Engineer: The target is barstar, the barnase inhibitor, from Nocardioidaceae: MLRDAPTLPDAVGCPHAGSAVPVEERSREPPYDGSVAAMTYTPTISCQADLEEAWRHLMQPLGFSGPSLWFMAVTPDDRAFPHLTQIEDCHRVPAPEEVLSLVAGVGAILDDVAPGARIAFLRTRPGRGGVDAEDRAWARALYGAARATGVALEVVHLATDRDVWPLPADAA

The starting design is a 77-residue minibinder: MKVYQYLLKISKEDEEFFNPRKIFRLKDGSKRPSDLTDEEKEELKEISEEAFNSLSEEEKKDVKKLSELLKKFFFGN

A model of the two together, with the target as the first chain:
Amino acid sequence: MLRDAPTLPDAVGCPHAGSAVPVEERSREPPYDGSVAAMTYTPTISCQADLEEAWRHLMQPLGFSGPSLWFMAVTPDDRAFPHLTQIEDCHRVPAPEEVLSLVAGVGAILDDVAPGARIAFLRTRPGRGGVDAEDRAWARALYGAARATGVALEVVHLATDRDVWPLPADAA
Amino acid sequence: MKVYQYLLKISKEDEEFFNPRKIFRLKDGSKRPSDLTDEEKEELKEISEEAFNSLSEEEKKDVKKLSELLKKFFFGN
């Protein structure tokens, strides 16, 4: 079994009650009418700040057991596609050809499934220090692969035990 | 290499809040997806099915296609 991942998320109540309050839009749903509809998380992502907020929402509470690379698609109408992938054990930046293969492969899949979509990457890792050299190396590798393949990429982000930061291309 | 895929779900009025990180908060937040008990995995599967069933038919088709292509890409032939 090569993919032992939970395919779908768990949204069970009270174990989550002690977390920091998420920054969420208040529902405009009218008073109870006897029906309930589950909804997917599809924020509008039209700028770096929107994406940072989306990652902060998705990754809280902060606190990571090991390094991961996450990605999701942002569709041309600036909505998060309701699917998230996590690659665990991302300790060191892979060889450039491996990063290129990842970006090109995911890009080709998105061209098929959601034409015009952009990839949003997030690095997560334990630690309470700020952005470090390895974080920047990951961002440089992803941006380099995106340039080489023509794949559209959102600003790469980092989440640590302390906070979420953008890793923009000009600072990588 | 371990790769996990998630659907994203949130309740309209914050009555149910899903965040893939919350299932890893048991104790000190260090629990990895591979450390989930069978009960936790089943609970995650149930919520994921609910999130999937809340999608439009077109979204369901696209999510299924994305999931299958990513499986082939990471683990496939």
């Amino acid at each position: 079994m090569l993919r032992d991942a939970p395919t779908l998320p768990d949204a069970v109540g009270c174990p989550h009650a002690g977390s920091a309050v998420p920054v969420e839009e208040r529902s405009r749903e009218p008073p109870y009418d006897g029906s309930v509809a589950a909804m997917t998380y599809t924020p509008t992502i039209s700028c770096q700040a929107d994406l940072e907020e989306a990652w902060r929402h998705l990754m809280q509470p902060l606190g990571f057991s090991g390094p991961s690379l996450w990605f999701m698609a942002v569709t041309p109408d600036d909505r998060a596609f309701p699917h998230l992938t996590q690659i665990e054990d991302c300790h060191r930046v892979p060889a450039p050809e491996e990063v290129l293969s990842l970006v090109a492969g995911v890009g080709a899949i998105l061209d098929d499934v959601a034409p015009g979509a952009r990839i949003a990457f997030l690095r997560t890792r334990p630690g309470r220090g700020g952005v470090d050299a390895e974080d920047r190396a990951w961002a440089r590798a992803l941006y380099g692969a995106a340039r080489a393949t023509g794949v559209a990429l959102e600003v790469v982000h980092l989440a640590t035990d302390r906070d979420v930061w953008p890793l923009p291309a000009d600072a990588a | 290499m371990k790769v996990y895929q998630y659907l994203l779900k949130i309740s309209k009025e914050d009555e149910e809040f899903f965040n893939p990180r919350k299932i890893f908060r048991l104790k000190d937040g260090s629990k990895r997806p591979s450390d989930l008990t069978d009960e936790e995995k089943e609970e995650l599967k149930e919520i994921s099915e609910e999130a999937f069933n809340s999608l439009s038919e077109e979204e369901k088709k696209d999510v299924k296609k994305l999931s299958e292509l990513l499986k082939k890409f990471f683990f496939g032939n």

How does it sit?

Analyst: The binder's strand pairs with the target's through backbone hydrogen bonds to Leu84, Gln86 and Glu88. Its third helix covers target Phe71, Phe81, Leu102 and Ile109, while its first helix meets the target loop around Pro61. All structures and binding effects here are computed estimates, untested by experiment.

Engineer: With that design as the template, does a mutant with glutamate 13 to lysine, arginine 25 to tyrosine, alanine 51 to lysine and serine 54 to alanine bind less or more avidly?

Analyst: Far less avidly, by prediction. In the template's first two helices, Arg25 touches target Pro61 and Ser54 touches target Ala38; the other two positions lack steady contacts. The mutant has no reliable pose, so the cause is unclear.

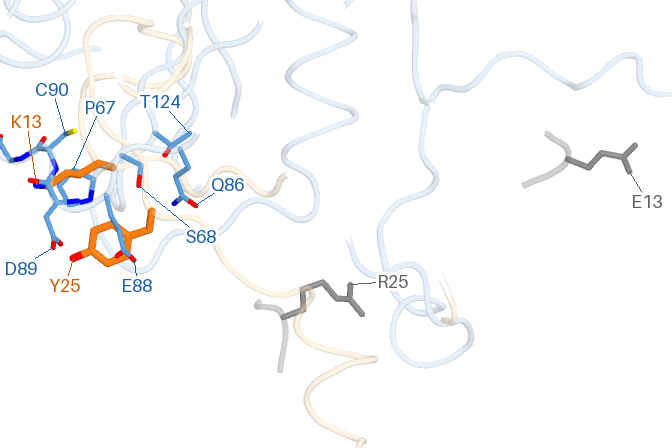
Arginine 25 to tyrosine and glutamate 13 to lysine on the template's pose, with old side chains gray, new ones orange and target residues, including Glu88 and Asp89, blue. Only one of the repeated predictions is pictured each time, with dashes for its possible hydrogen bonds; the text counts only contacts that most of the models share.

Engineer: Classify glutamate 13 to asparagine, asparagine 19 to tryptophan and serine 30 to threonine, together, as affinity-enhancing, affinity-reducing or neutral.

Analyst: About neutral in the model, so the template stays. These loop replacements remove hydrogen bonds from Asn19 to target His57, Leu58 and Gln60, and from Ser30 to target Ser65. The binder adopts a different pose, which may compensate.

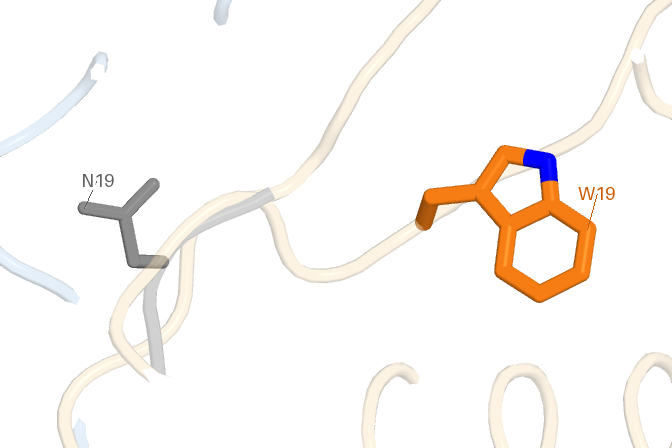
Asparagine 19 to tryptophan, with the template laid onto the mutant's pose.

Engineer: If isoleucine 10 to lysine were the only difference, would binding remain the same?

Analyst: No, it is predicted to fall sharply. This loop isoleucine rests against target Tyr41 and shares a backbone hydrogen bond with Met39. The mutant cannot be placed confidently, suggesting that a charge suits this site poorly.

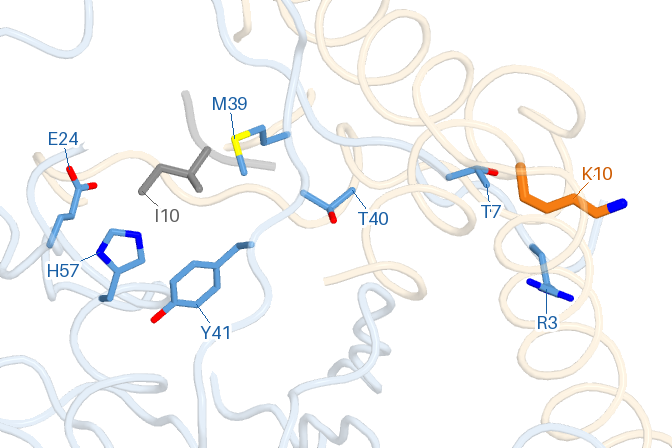
Isoleucine 10 to lysine on the template's pose, near target Met39 and Tyr41.

Engineer: Does leucine 7 to proline make binding weaker or stronger?

Analyst: Stronger, by prediction, and this mutant becomes the template. The strand leucine only grazes target Pro82, and proline grazes Pro82 and His83. However, the pose shifts, bringing binder Glu59 and Val63 against Pro82, while binder Ile10 loses its bond to Met39. Proline restricts the backbone, so the gain may come from repositioning the binder.

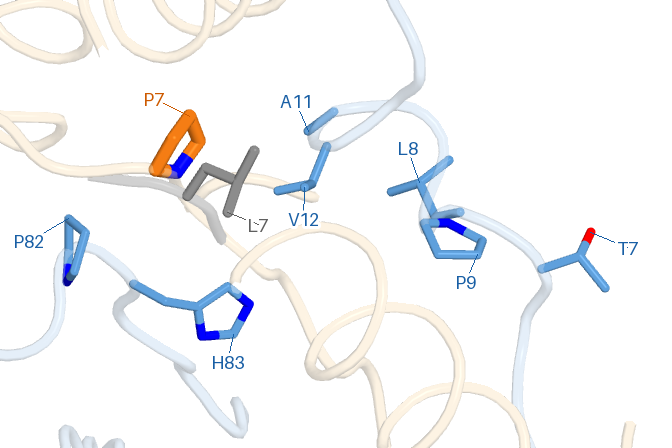
Leucine 7 to proline beside target Pro82 and His83.

Engineer: How would you classify methionine 1 to valine, glutamate 59 to asparagine and phenylalanine 74 to tyrosine?

Analyst: Strongly affinity-reducing in the model. The binder's first residue loses its packing against target Leu2 and Ile87. In the third helix, Asn59 only skims target Pro82, and Tyr74 loses target Leu2 and Phe71. Its hydroxyl may suit that nonpolar patch poorly, but the effects are not separated.

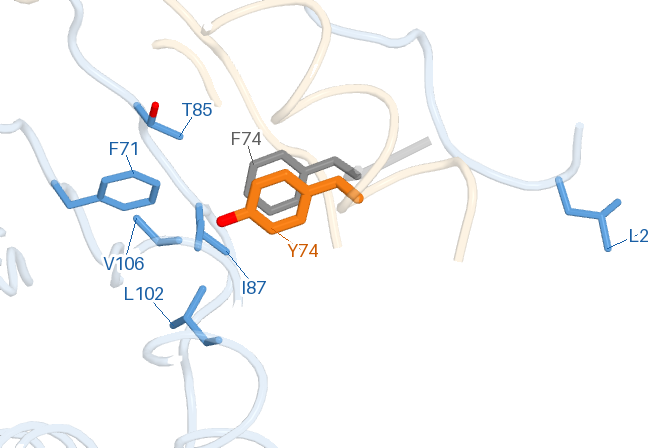
Phenylalanine 74 to tyrosine among target Phe71, Ile87 and Leu102.

Engineer: Would binding stay the same with glutamate 49 to phenylalanine, serine 67 to proline and phenylalanine 75 to tyrosine?

Analyst: No, a large decrease is expected. Template Glu49 has no steady partner, Ser67 brushes target His83, and Phe75 meets target Ala5 and Pro6. No dependable pose emerges. Proline may disrupt the third helix, since it cannot donate a backbone hydrogen bond.

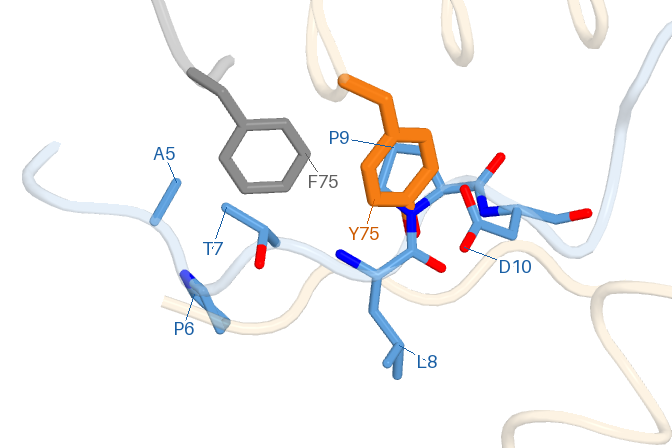
Phenylalanine 75 to tyrosine on the template's pose, near target Ala5 and Pro6.

Engineer: Is binding less or more avid with proline 7 to isoleucine, leucine 8 to arginine, isoleucine 10 to methionine and asparagine 19 to tyrosine?

Analyst: Less avid, as modeled. Just past the strand, binder Leu8 contacts target Leu58, Pro82, His83 and Leu84; arginine keeps only Leu58. Binder Met10 loses target Leu58, and Tyr19 loses asparagine's hydrogen bonds. Reduced nonpolar packing may contribute, although Ile7 gains a contact with the target's own Leu8.

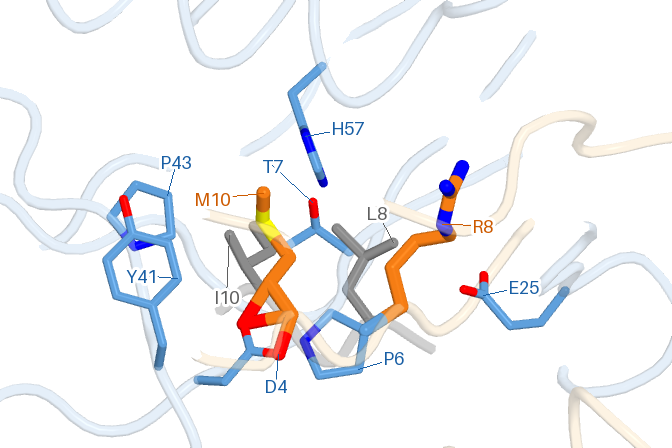
Leucine 8 to arginine and isoleucine 10 to methionine on the mutant's pose, near target Tyr41 and Pro43.

Engineer: Is leucine 69 to lysine enhancing, reducing or neutral?

Analyst: Roughly neutral for predicted affinity, so it is not kept. This third-helix lysine retains target Ile109 and adds Val113 and a salt bridge to Asp112. The cost of drawing charges out of water may offset the bridge.

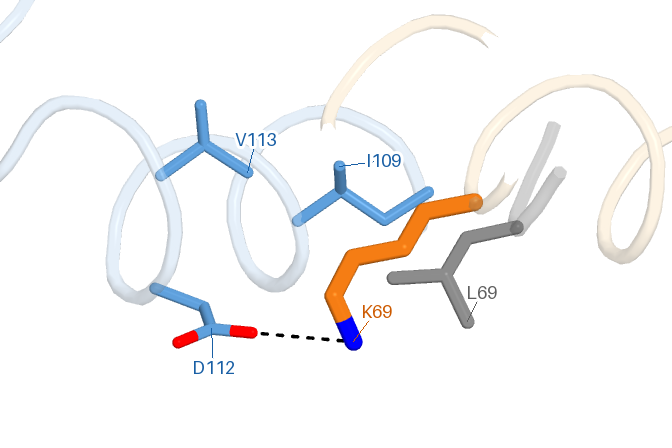
Leucine 69 to lysine beside target Ile109, Asp112 and Val113.

Engineer: With isoleucine 10 to threonine, arginine 21 to aspartate and leucine 55 to valine, would binding be unchanged?

Analyst: No, computed binding drops steeply, with no trustworthy pose. In the template, Ile10 touches target Pro43 and Leu58, and Leu55 touches target Pro82. Arg21 reaches from the first helix to hydrogen-bond with the target backbone at Pro61 and Gly63. Aspartate's short, negative side chain cannot donate those bonds, which is one possible cause.

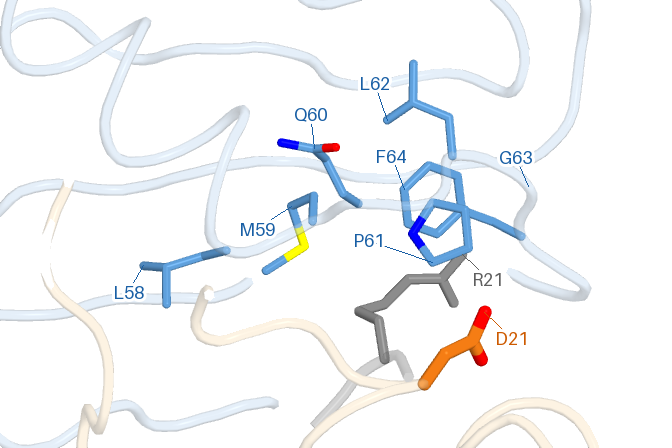
Arginine 21 to aspartate on the template's pose, near target Pro61 and Gly63.

Engineer: Does a mutant with glutamate 13 to methionine, arginine 32 to glutamine and valine 63 to alanine bind less or more avidly?

Analyst: About equally, by prediction, and the template stays. In the binder's loops, Met13 gains target Met39 and Thr40, while Gln32 trades a salt bridge with target Asp89 for a hydrogen bond to Ser68. Helical Ala63 loses target Phe81 and His83. Gains and losses may cancel.

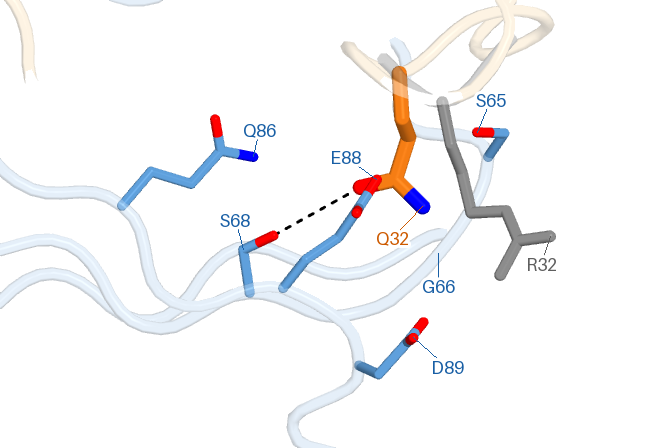
Arginine 32 to glutamine near target Ser68, Glu88 and Asp89.

Engineer: Classify the mutant with glutamine 5 to isoleucine, leucine 66 to isoleucine and phenylalanine 74 to tryptophan.

Analyst: Strongly affinity-reducing in the prediction. Isoleucine cannot reproduce the side-chain hydrogen bond from strand residue Gln5 to target His83. Binder Leu66 and Phe74 lie against target Phe81 and Phe71 respectively, where new shapes may fit badly. Without a credible pose, these remain possibilities.

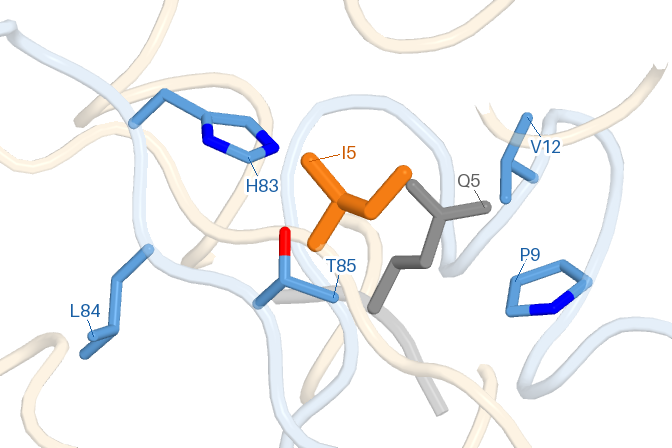
Glutamine 5 to isoleucine near target His83 and Thr85.

Engineer: Would binding hold steady with isoleucine 10 to leucine, lysine 12 to aspartate, asparagine 19 to aspartate and glutamate 49 to tyrosine?

Analyst: No, it is predicted to increase, and all four enter the template. Leu10 keeps target Pro43 and Leu58 and adds Ala80, while second-helix Tyr49 reaches target Ala20 and Val21. Asp12 retains only target Tyr41, and Asp19 loses asparagine's contacts. The pose also shifts, bringing binder Lys31 onto target Met59. Added packing may help, but no replacement earns individual credit.

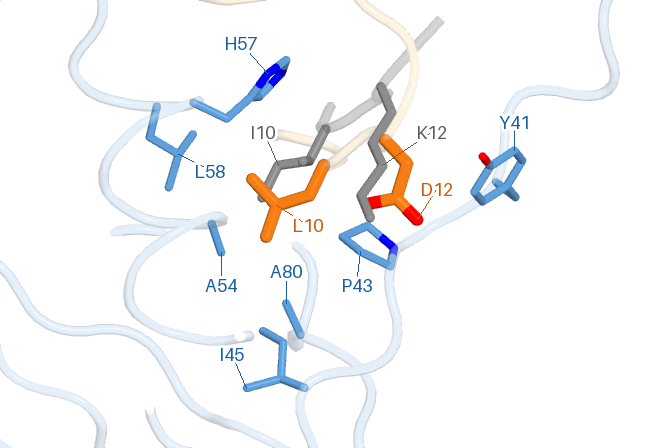
Isoleucine 10 to leucine and lysine 12 to aspartate near target Tyr41, Pro43, Leu58 and Ala80.

Engineer: Is binding weaker or stronger with glutamine 5 to arginine, phenylalanine 18 to asparagine, asparagine 53 to glutamine and phenylalanine 74 to tyrosine?

Analyst: Much weaker, as computed, and the placement is uncertain. Binder Phe18 and Asn53 have no steady target partners, whereas Gln5 bonds to target His83 and Phe74 sits among target Phe71, Ile87 and Leu102. Disturbing those two sites is a plausible cause.

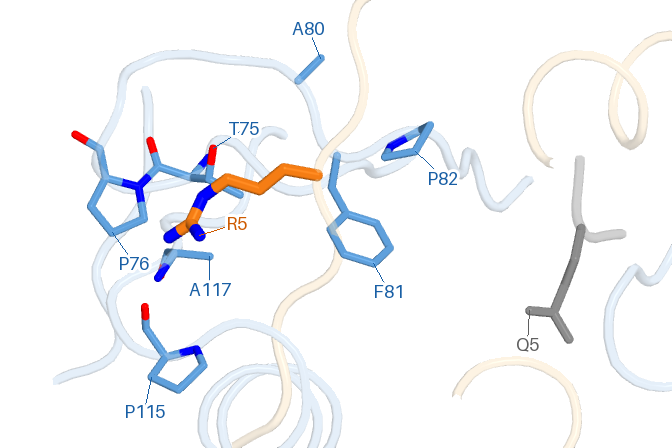
Glutamine 5 to arginine on the template's pose, near target Phe81 and Pro82.

Engineer: How does leucine 69 to lysine classify on the current template?

Analyst: About neutral again in the model, so leucine stays. Lysine adds the same contacts with target Asp112 and Val113, showing that an extra salt bridge need not improve a design.

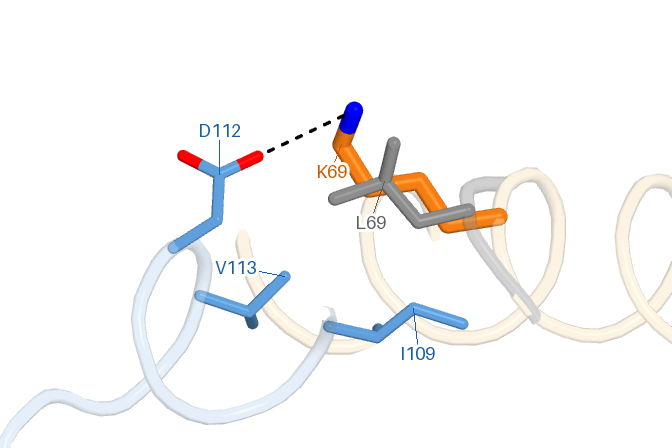
Leucine 69 to lysine with target Ile109, Asp112 and Val113.

Engineer: If lysine 41 to tyrosine, lysine 45 to glutamate and serine 67 to methionine were the only differences, would binding remain the same?

Analyst: No, it is expected to increase, and this mutant becomes the template. Second-helix positions 41 and 45 lack steady target contacts before and after. Met67 settles against target His83, which serine only brushes. The longer side chain may fill space there, though the pose shifts and the other replacements could act indirectly.

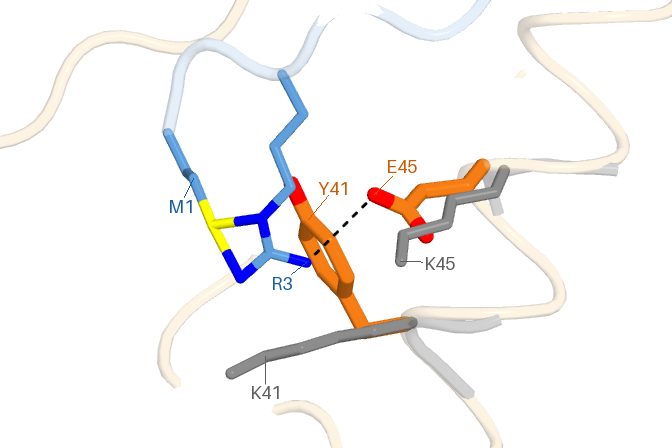
Lysine 41 to tyrosine and lysine 45 to glutamate on the mutant's pose, with target Met1 and Arg3.

Engineer: Does the tyrosine 6 to serine mutant bind less or more avidly?

Analyst: Far less avidly, by prediction. Serine keeps the strand's backbone bond to target Leu84 but loses the packing against Trp70 and Leu84 and the hydrogen bond to Gln86. Binder Ser30 also releases target Ser65. Strand pairing apparently needs this large side chain's support.

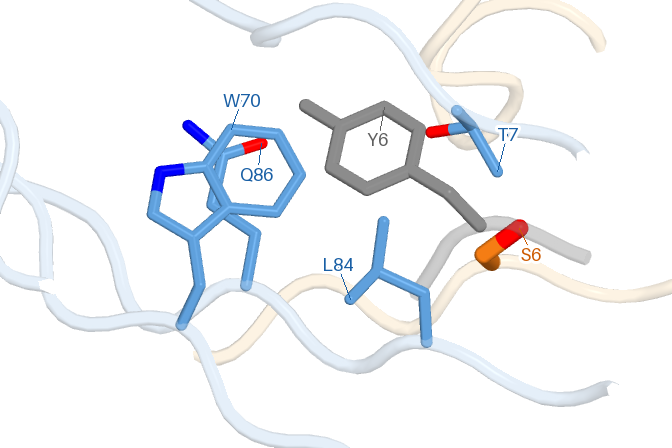
Tyrosine 6 to serine beside target Trp70, Leu84 and Gln86.

Engineer: Classify tyrosine 4 to serine, arginine 21 to asparagine and serine 48 to lysine together.

Analyst: Strongly affinity-reducing, as computed, with no reliable pose. In the template's strand, Tyr4 pairs with target Gln86 and leans on Glu88. Arg21 now contacts target Leu58 and Leu84, while Ser48 has no steady partner. Shortening the two contacting side chains may explain the loss.

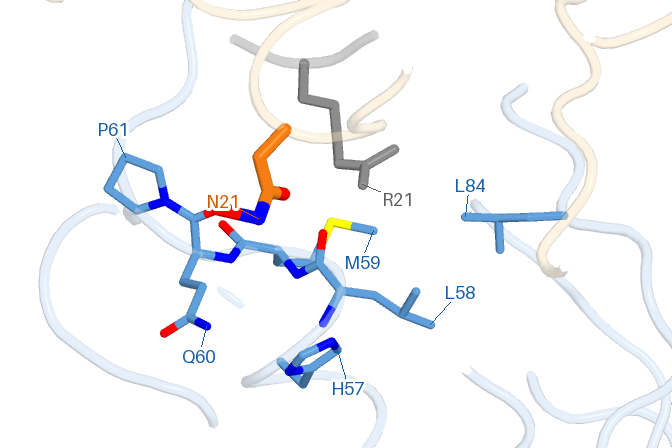
Arginine 21 to asparagine near target Leu58 and Leu84.

Engineer: Would lysine 31 to tyrosine alone leave binding the same?

Analyst: No, predicted binding decreases. Both loop residues contact target Met59, Pro61, Phe64 and Gln86; tyrosine adds Trp70 and swaps a hydrogen bond at Gly63 for one at Gln60. But binder Ser30 loses its bonds to target Ser65, so accommodating the ring may displace the loop.

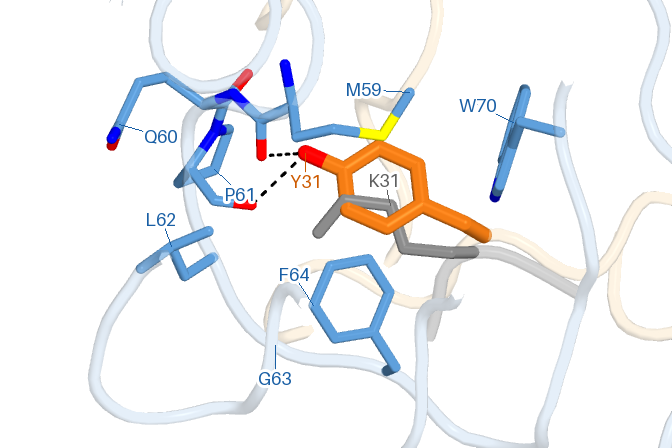
Lysine 31 to tyrosine near target Met59, Phe64 and Trp70.

Engineer: Which design is best overall?

Analyst: The template carrying Pro7, Leu10, Asp12, Asp19, Tyr41, Glu45, Tyr49 and Met67. It has a confidently modeled interface and is predicted to bind far better than the start: MKVYQYPLKLSDEDEEFFDPRKIFRLKDGSKRPSDLTDEEYEELEEISYEAFNSLSEEEKKDVKKLMELLKKFFFGN

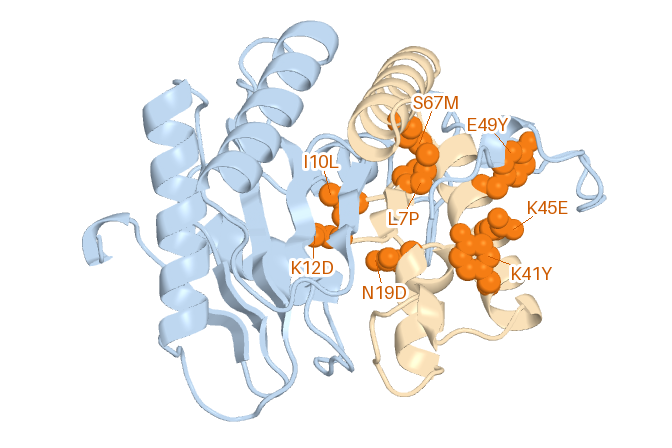
The final complex, with the target pale blue, the binder pale orange and side chains that differ from the start as orange spheres.

Engineer: What does this target want from a binder?

Analyst: The predictions favor a strand paired along target Leu84 to Glu88, with a large aromatic residue, Tyr6, against target Trp70. They favor proline at binder position 7, followed by nonpolar residues at 8 and 10 near target Leu58. In the third helix, they favor hydrophobic Leu66 and Met67 near target His83, and Leu70, Phe73 and Phe74 across target Phe71, Leu102 and Ile109. Polar support comes from binder Gln5 at target His83, and from long hydrogen-bond donors, Arg21 and Lys31, reaching the target backbone between Leu58 and Gly63.

Single replacements argue against serine at binder position 6, lysine at 10 and tyrosine at 31, while a salt bridge from 69 brings no clear predicted gain. Replacing Gln5, Arg21 or Phe74, or putting proline in the third helix, also looks unfavorable, though that evidence comes only from combined replacements.